User: The target is a toxin from Rhodopseudomonas: MARKFRLSEQAEADLNSIWRYIASADVRAANGQIDRLTEAMDLLAEAPLAGRARPEFGAQLRSFFLRGYTIFYVVTPGGIEIARVLHERMDIDPADFS

The starting binder is an antibody Fv, numbered sequentially along each chain: VH: QVQLVESGGNVVQPGRSLRLSCTASGFTFSDYLMHWVRQAPDKGLEWVAIISDNGRFKFYADSVKGRFTISRDNSKDTLYLQMNSLRAEDTAVYYCAKEVSIKRFTGAMDVWGQGTTVTVSS VL: DIQMTQSPSTLSASVGDRVTITCRASQSVDNLLAWYQQKPGKAPKLLIYKASNLQSGVPSRFSGSGSGTEFTLTISGLQPDDFATYYCQQGKGTSTFGQGTKVEIK

Modelled complex:
Amino acid sequence: MARKFRLSEQAEADLNSIWRYIASADVRAANGQIDRLTEAMDLLAEAPLAGRARPEFGAQLRSFFLRGYTIFYVVTPGGIEIARVLHERMDIDPADFS
Amino acid sequence: QVQLVESGGNVVQPGRSLRLSCTASGFTFSDYLMHWVRQAPDKGLEWVAIISDNGRFKFYADSVKGRFTISRDNSKDTLYLQMNSLRAEDTAVYYCAKEVSIKRFTGAMDVWGQGTTVTVSS
Amino acid sequence: DIQMTQSPSTLSASVGDRVTITCRASQSVDNLLAWYQQKPGKAPKLLIYKASNLQSGVPSRFSGSGSGTEFTLTISGLQPDDFATYYCQQGKGTSTFGQGTKVEIK
């Protein structure tokens, strides 16, 4: 079976906020950024160790940086689960992942 | 003569499923984000879902998340709402609506259909 | 979610009156605020978008103002056709509507 990514509720809300922030100025750019992020999630599902281990934020947590955003995820038996998608300028706190 | 026409509303029992359709004409459907909005009897407006112009980005109100799926077929100029696990509180008139602009999202809806009625009762 | 509160809930006025409806957001929505008119049995009709932009085909007696958290819809010289319910709606976050203001003509 193909390995898949799954979005947590918080990751879905993160993508909504990212899309709305960009789309207020340019809908096409917003669509492009979401596509780019979800394509990266597909690739990470197939190669879960491509991201950095981030034990300072969670024991199984990994991250992958793409174009101003960091994808935070954990490895699962079927692929990965996306925990958060945060802009590079946001302060990051272990509570963001609980 | 920009027009949206909803169909598929019916009377169904709780737990059942229903699929709504919305056919567009008079504008380039594939250029616009589309919304579903509902209104329960004698109540105000409640936003339900949005879908991007290419169909890949979708968001839902918390009240329907996990139960409803918005989709579109740009080759048929048609918007859909698949409603599963229907509840009495889903009883409403359902409208499809066109986002006002192409380039910059505002969330405002300038063209609405006349609505299709969904009644969920025992 | 961003909560939208309209006031008043119901308003009675005479033809010719100047009518003002207020909408308050629980947090800033910038200028991403729309106003709709709805008559019984009909779909809503867009009046104003981006707080103050009059939609094509809407009479000039309708105007919108405000930004951030406080917004106003004004009807100058109320007409019989203006008997309806009015809704504000924000597009900054996950879209939400005010509870509505029913305008009754005396």

Where is the site?

Model: It spans helical stretches of the target from Glu12 to Asp35, including Trp19, Arg20 and Asn31, with Asp26 in a loop. All structures and binding changes here come from prediction, not measurement. Each variant is compared with the working design, the best so far.

User: Heavy-chain Leu33 rests against target Trp19 and Val27, and Phe105 against Trp19 and Ala23. How would heavy-chain L33K with F105T fare?

Model: Likely far worse. No reliable pose emerges. Polar side chains probably suit this hydrophobic patch poorly, though neither change is tested alone.

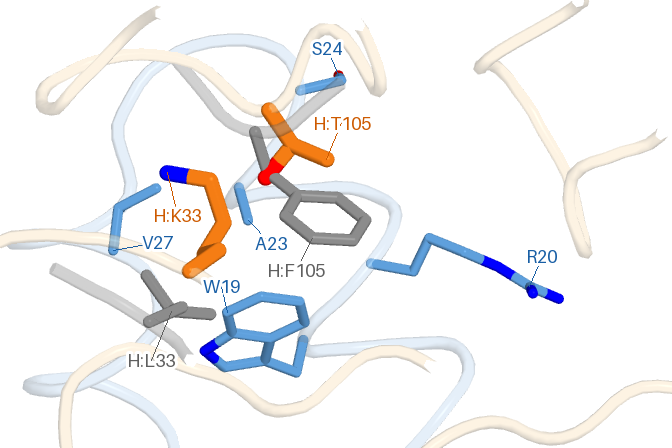
Heavy-chain L33K and F105T near target Trp19, Ala23 and Val27, with old side chains gray, new ones orange and target residues blue. The close-ups each come from a single predicted structure, whose polar contacts are dashed; the description keeps to bonds found in a majority of the models.

User: Heavy-chain Asp31 has no steady contact, while Arg56 forms a salt bridge with target Asp35. Is the heavy-chain D31L and R56Y variant a stronger binder?

Model: No, it is predicted to be weaker. Leu31 only grazes target Arg28, and Tyr56 only grazes Asp35. Losing the charge pair is a plausible cause.

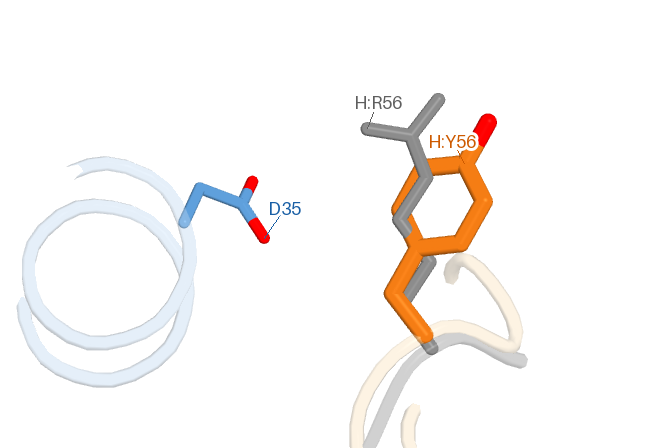
Heavy-chain R56Y beside target Asp35.

User: Heavy-chain Asp53 hydrogen-bonds to target Asn31. Does D53Y impair binding?

Model: Yes, severely in the prediction. Tyrosine lies against Asn31 without that bond, and heavy-chain Leu33 loses target Val27, despite a new light-chain bond to Arg20. A small polar partner seems to fit better.

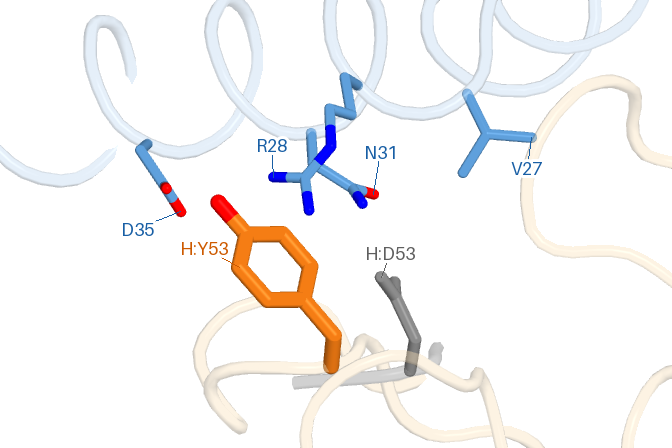
Heavy-chain D53Y near target Val27, Arg28, Asn31 and Asp35.

User: Heavy-chain Phe59 sits against target Asn16. What's the verdict on F59L?

Model: Unfavourable, with weaker predicted binding. Leucine still meets Asn16, so the contacts leave this unexplained; perhaps a flat ring covers the helix better.

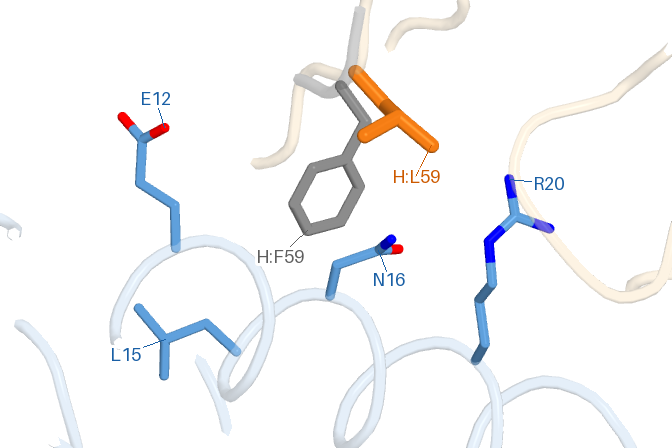
Heavy-chain F59L near target Glu12, Leu15, Asn16 and Arg20.

User: Back to the heavy-chain pair flanking target Trp19: does L33R with F105A enhance binding?

Model: No, modelled binding falls. Arg33 hardly reaches Trp19 or Val27. Ala105 keeps a backbone bond to target Ala23 but leaves Trp19. Other heavy-chain residues move onto that tryptophan, apparently without making up the lost packing.

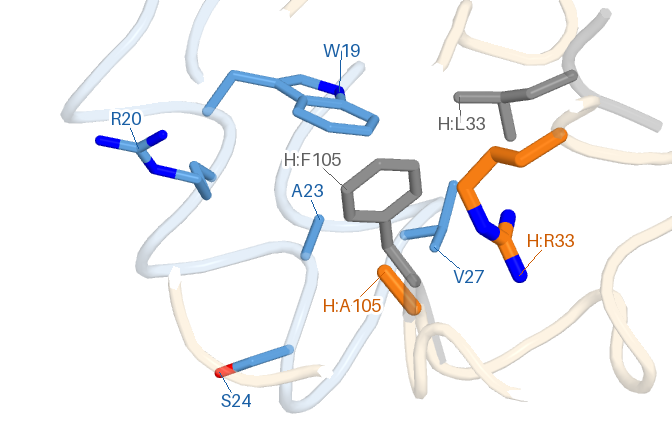
Heavy-chain L33R and F105A near target Trp19, Ala23 and Val27.

User: Heavy-chain Phe57 covers target Asn16, Trp19 and Ile34. How would F57S do?

Model: Likely worse. Serine just brushes Trp19 and Ile34, and is probably too small to fill the space between them.

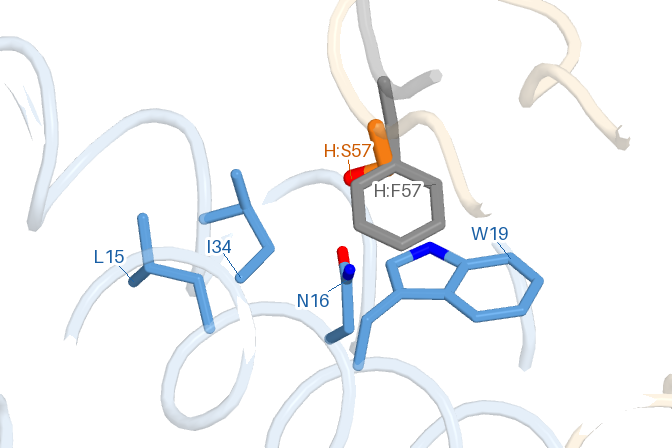
Heavy-chain F57S near target Leu15, Asn16, Trp19 and Ile34.

User: Light-chain Ser95 grazes target Arg20. Does S95D make a stronger binder?

Model: Yes, it is predicted to be stronger, and it becomes the working design. Aspartate forms a salt bridge with Arg20, the likely source of the gain. In the heavy chain, Ile50 now meets target Trp19 and Phe59 reaches Glu12 and Ala13, while Arg104 leaves Ser24.

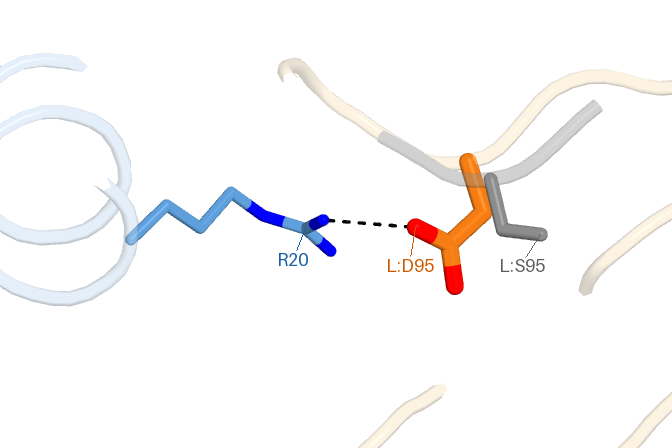
Light-chain S95D beside target Arg20.

User: With heavy-chain Ile50 now against target Trp19, does I50V impair binding?

Model: Yes, in the model. Valine, one carbon shorter, makes no steady contact, suggesting that reach matters. Heavy-chain Phe59 also leaves target Glu12 and Ala13, and light-chain Thr94 loses a hydrogen bond to Asn16.

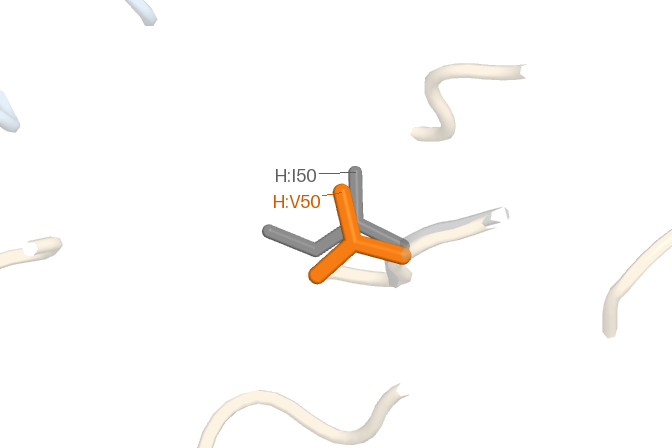
Heavy-chain I50V, with the old binder laid onto the new pose.

User: What's the verdict on heavy-chain R56S, at the salt bridge to target Asp35?

Model: Very unfavourable, with much weaker predicted binding. Serine has no lasting contact, and heavy-chain Ile50 and Phe59 lose packing too. Together with the tyrosine variant, this suggests Asp35 needs a long, positive partner.

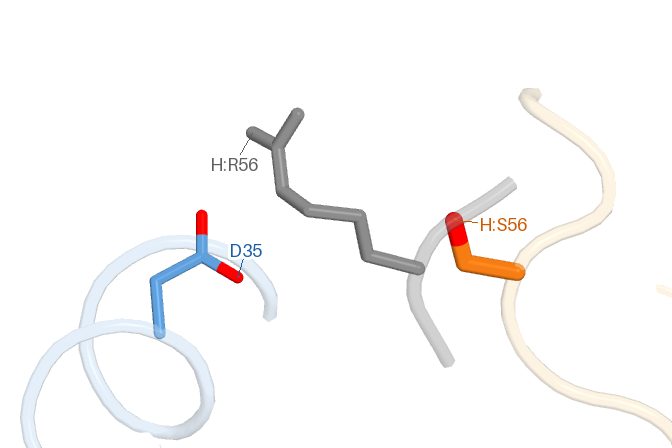
Heavy-chain R56S beside target Asp35.

User: Heavy-chain Ile102 skims target Val27, and light-chain Lys92 skims Arg20. Does heavy-chain I102Y with light-chain K92Q enhance binding?

Model: No, predicted binding drops sharply. Tyr102 finds no steady partner, and Gln92 stays marginal. Heavy-chain Leu33 and Ile50 lose packing, and Lys103 comes near the like-charged target Arg28. The harm may be indirect, and cannot be assigned to either change.

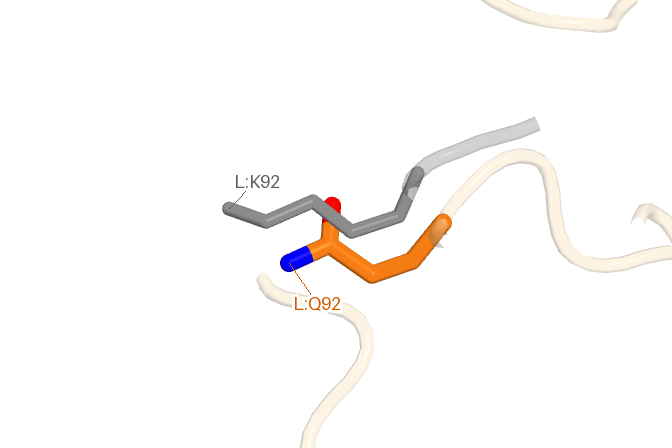
Close-up of light-chain K92Q.

User: Heavy-chain Arg104 lies against target Ala25. How would R104I fare?

Model: Likely worse. Isoleucine touches both Ser24 and Ala25, but heavy-chain Ile50, Phe57 and Phe59 each lose a contact. The local gain seems to cost fit elsewhere.

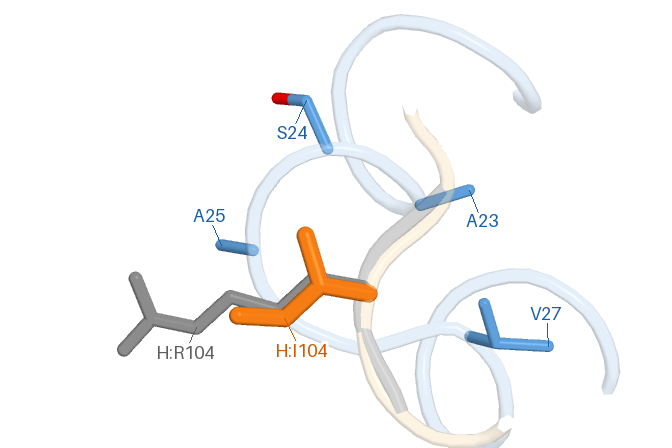
Heavy-chain R104I near target Ala23, Ser24, Ala25 and Val27.

User: Heavy-chain Phe57 spans target Asn16, Trp19 and Ile34, and Phe105 now spans Trp19, Arg20 and Ala23. Is F57N with F105M stronger?

Model: No, it is expected to bind more weakly. Asn57 hydrogen-bonds to Asn16 but gives up Ile34, and Met105 gives up Arg20. One new bond apparently cannot replace the two rings' coverage.

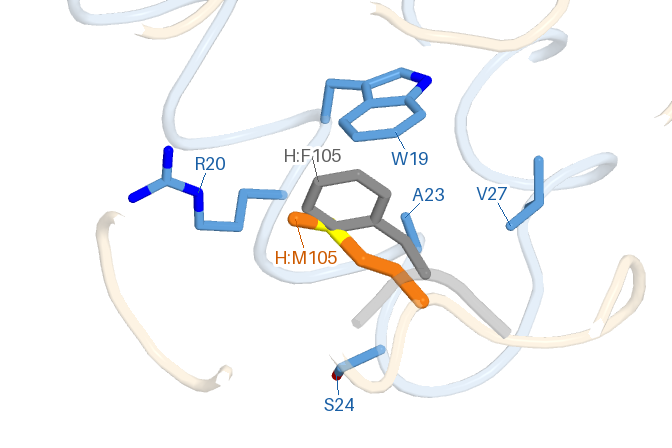
Heavy-chain F105M near target Trp19, Arg20 and Ala23.

User: Take heavy-chain Phe57 again, on target Trp19 and its neighbours, and Arg104, on Ala25. Does F57L with R104N impair binding?

Model: Yes, predicted binding suffers. Leu57 trades target Asn16 and Trp19 for Asn31, keeping Ile34. Asn104 bonds to the backbone of Ser24 and Ala25, and heavy-chain Lys103 pairs with target Asp26. Heavy-chain Ile50 also leaves Trp19, so lost packing may outweigh the polar gains.

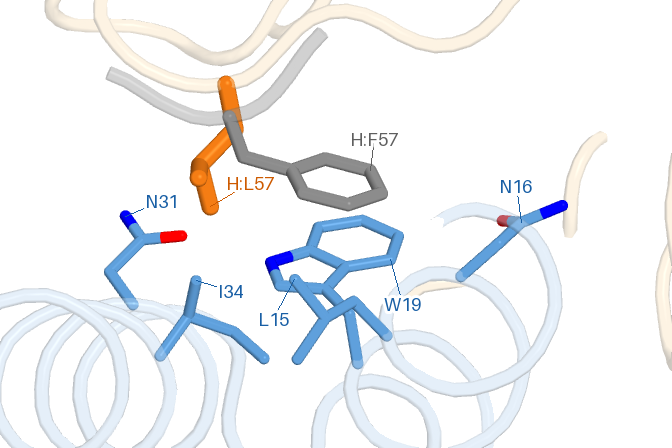
Heavy-chain F57L near target Asn16, Trp19, Asn31 and Ile34.

User: Heavy-chain Ser52 grazes target Asn31, and Phe59 lies along Glu12, Ala13 and Asn16. What's the verdict on S52N with F59Y?

Model: Favourable: predicted binding improves, and both join S95D in the working design. Asn52 hydrogen-bonds to Asn31, while Tyr59 keeps the ring's contacts. The added bond may explain the gain, but neither change is isolated.

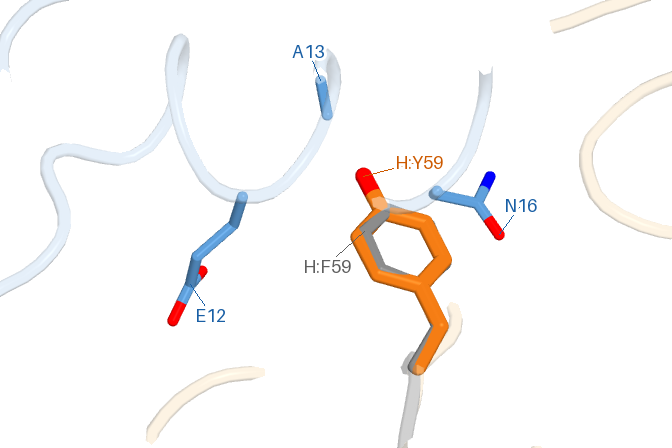
Heavy-chain F59Y near target Glu12, Ala13 and Asn16.

User: Heavy-chain Leu33 touches target Trp19 and Val27, and light-chain Gly91 makes a backbone bond to Arg20. Does heavy-chain L33F with light-chain G91R enhance binding?

Model: No, the prediction is far poorer, with no trustworthy pose to inspect. Phenylalanine might crowd Trp19, or the new arginine might repel Arg20.

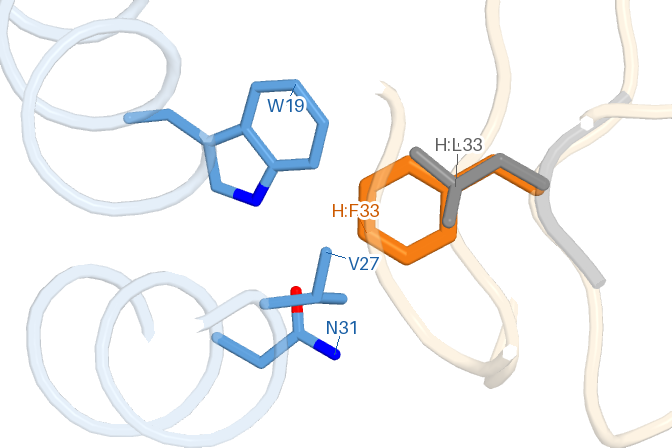
Heavy-chain L33F near target Trp19, Val27 and Asn31, with the variant laid onto the earlier design's pose.

User: How would heavy-chain F57T fare, replacing the ring on target Asn16, Trp19 and Ile34?

Model: Likely far worse. Threonine keeps only Trp19, the pose shifts, and heavy-chain Tyr59 leaves target Glu12 and Ala13. The ring may help seat the whole loop.

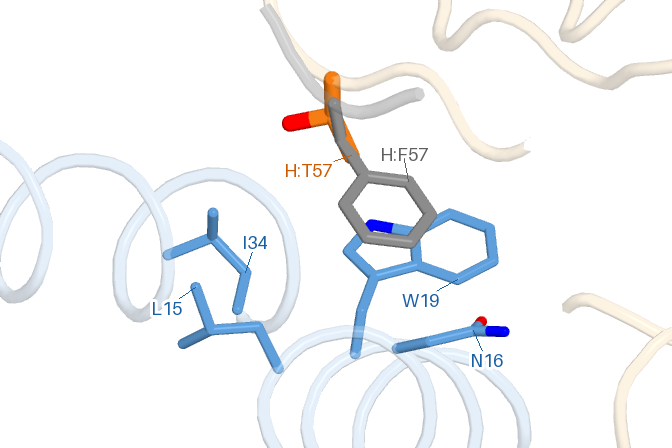
Heavy-chain F57T near target Leu15, Asn16, Trp19 and Ile34.

User: Heavy-chain Phe57 and Phe105 both press on target Trp19. Is F57L with F105L a stronger binder?

Model: No, it is predicted to be much weaker. Both leucines still touch Trp19, though Leu57 swaps Asn16 for Asn31. Heavy-chain Tyr59 loses target Glu12 and Ala13, and light-chain Gly91 its bond to Arg20. Hydrophobicity alone seems insufficient without the rings' size and shape.

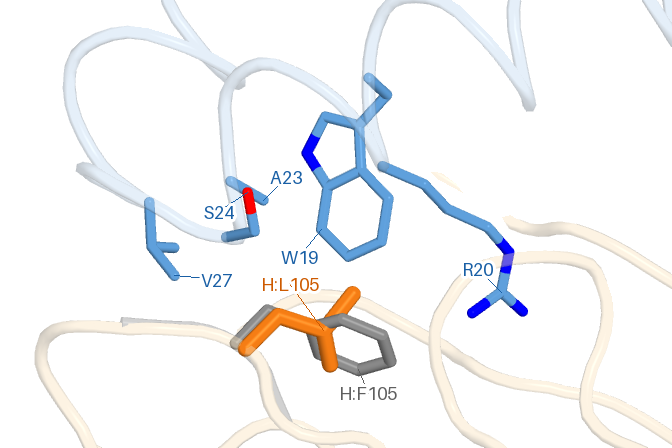
Heavy-chain F105L near target Trp19, Arg20 and Ala23.

User: Which design comes out best?

Model: The one with light-chain S95D and heavy-chain S52N and F59Y, predicted to bind far better than the start, with a confidently modelled interface: VH: QVQLVESGGNVVQPGRSLRLSCTASGFTFSDYLMHWVRQAPDKGLEWVAIINDNGRFKYYADSVKGRFTISRDNSKDTLYLQMNSLRAEDTAVYYCAKEVSIKRFTGAMDVWGQGTTVTVSS VL: DIQMTQSPSTLSASVGDRVTITCRASQSVDNLLAWYQQKPGKAPKLLIYKASNLQSGVPSRFSGSGSGTEFTLTISGLQPDDFATYYCQQGKGTDTFGQGTKVEIK

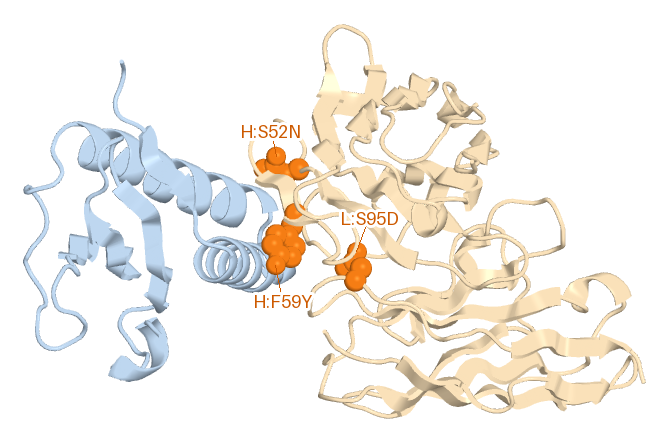
The final complex, with the target pale blue, the binder pale orange and side chains that differ from the start as orange spheres.

User: What does this target want from a binder?

Model: The predictions favour hydrophobic packing around target Trp19, from heavy-chain Leu33, Ile50, Phe57 and Phe105, with another aromatic ring at heavy-chain 59 along Glu12, Ala13 and Asn16. The evidence for positions 33 and 105 comes only from paired changes.

Around that core, they favour matched polar partners: heavy-chain Arg56 for target Asp35, light-chain Asp95 for Arg20, and heavy-chain Asp53 and probably Asn52 for Asn31. Backbone bonds complete the interface, from heavy-chain Lys103 and Phe105 to target Val27 and Ala23, and from light-chain Gly91 and Gly93 to Arg20.

They argue against shrinking the rings or Ile50, putting charge at heavy-chain 33, putting a bulky ring at heavy-chain 53, removing the salt bridge to Asp35, or gaining peripheral contacts at the expense of the packing around Trp19.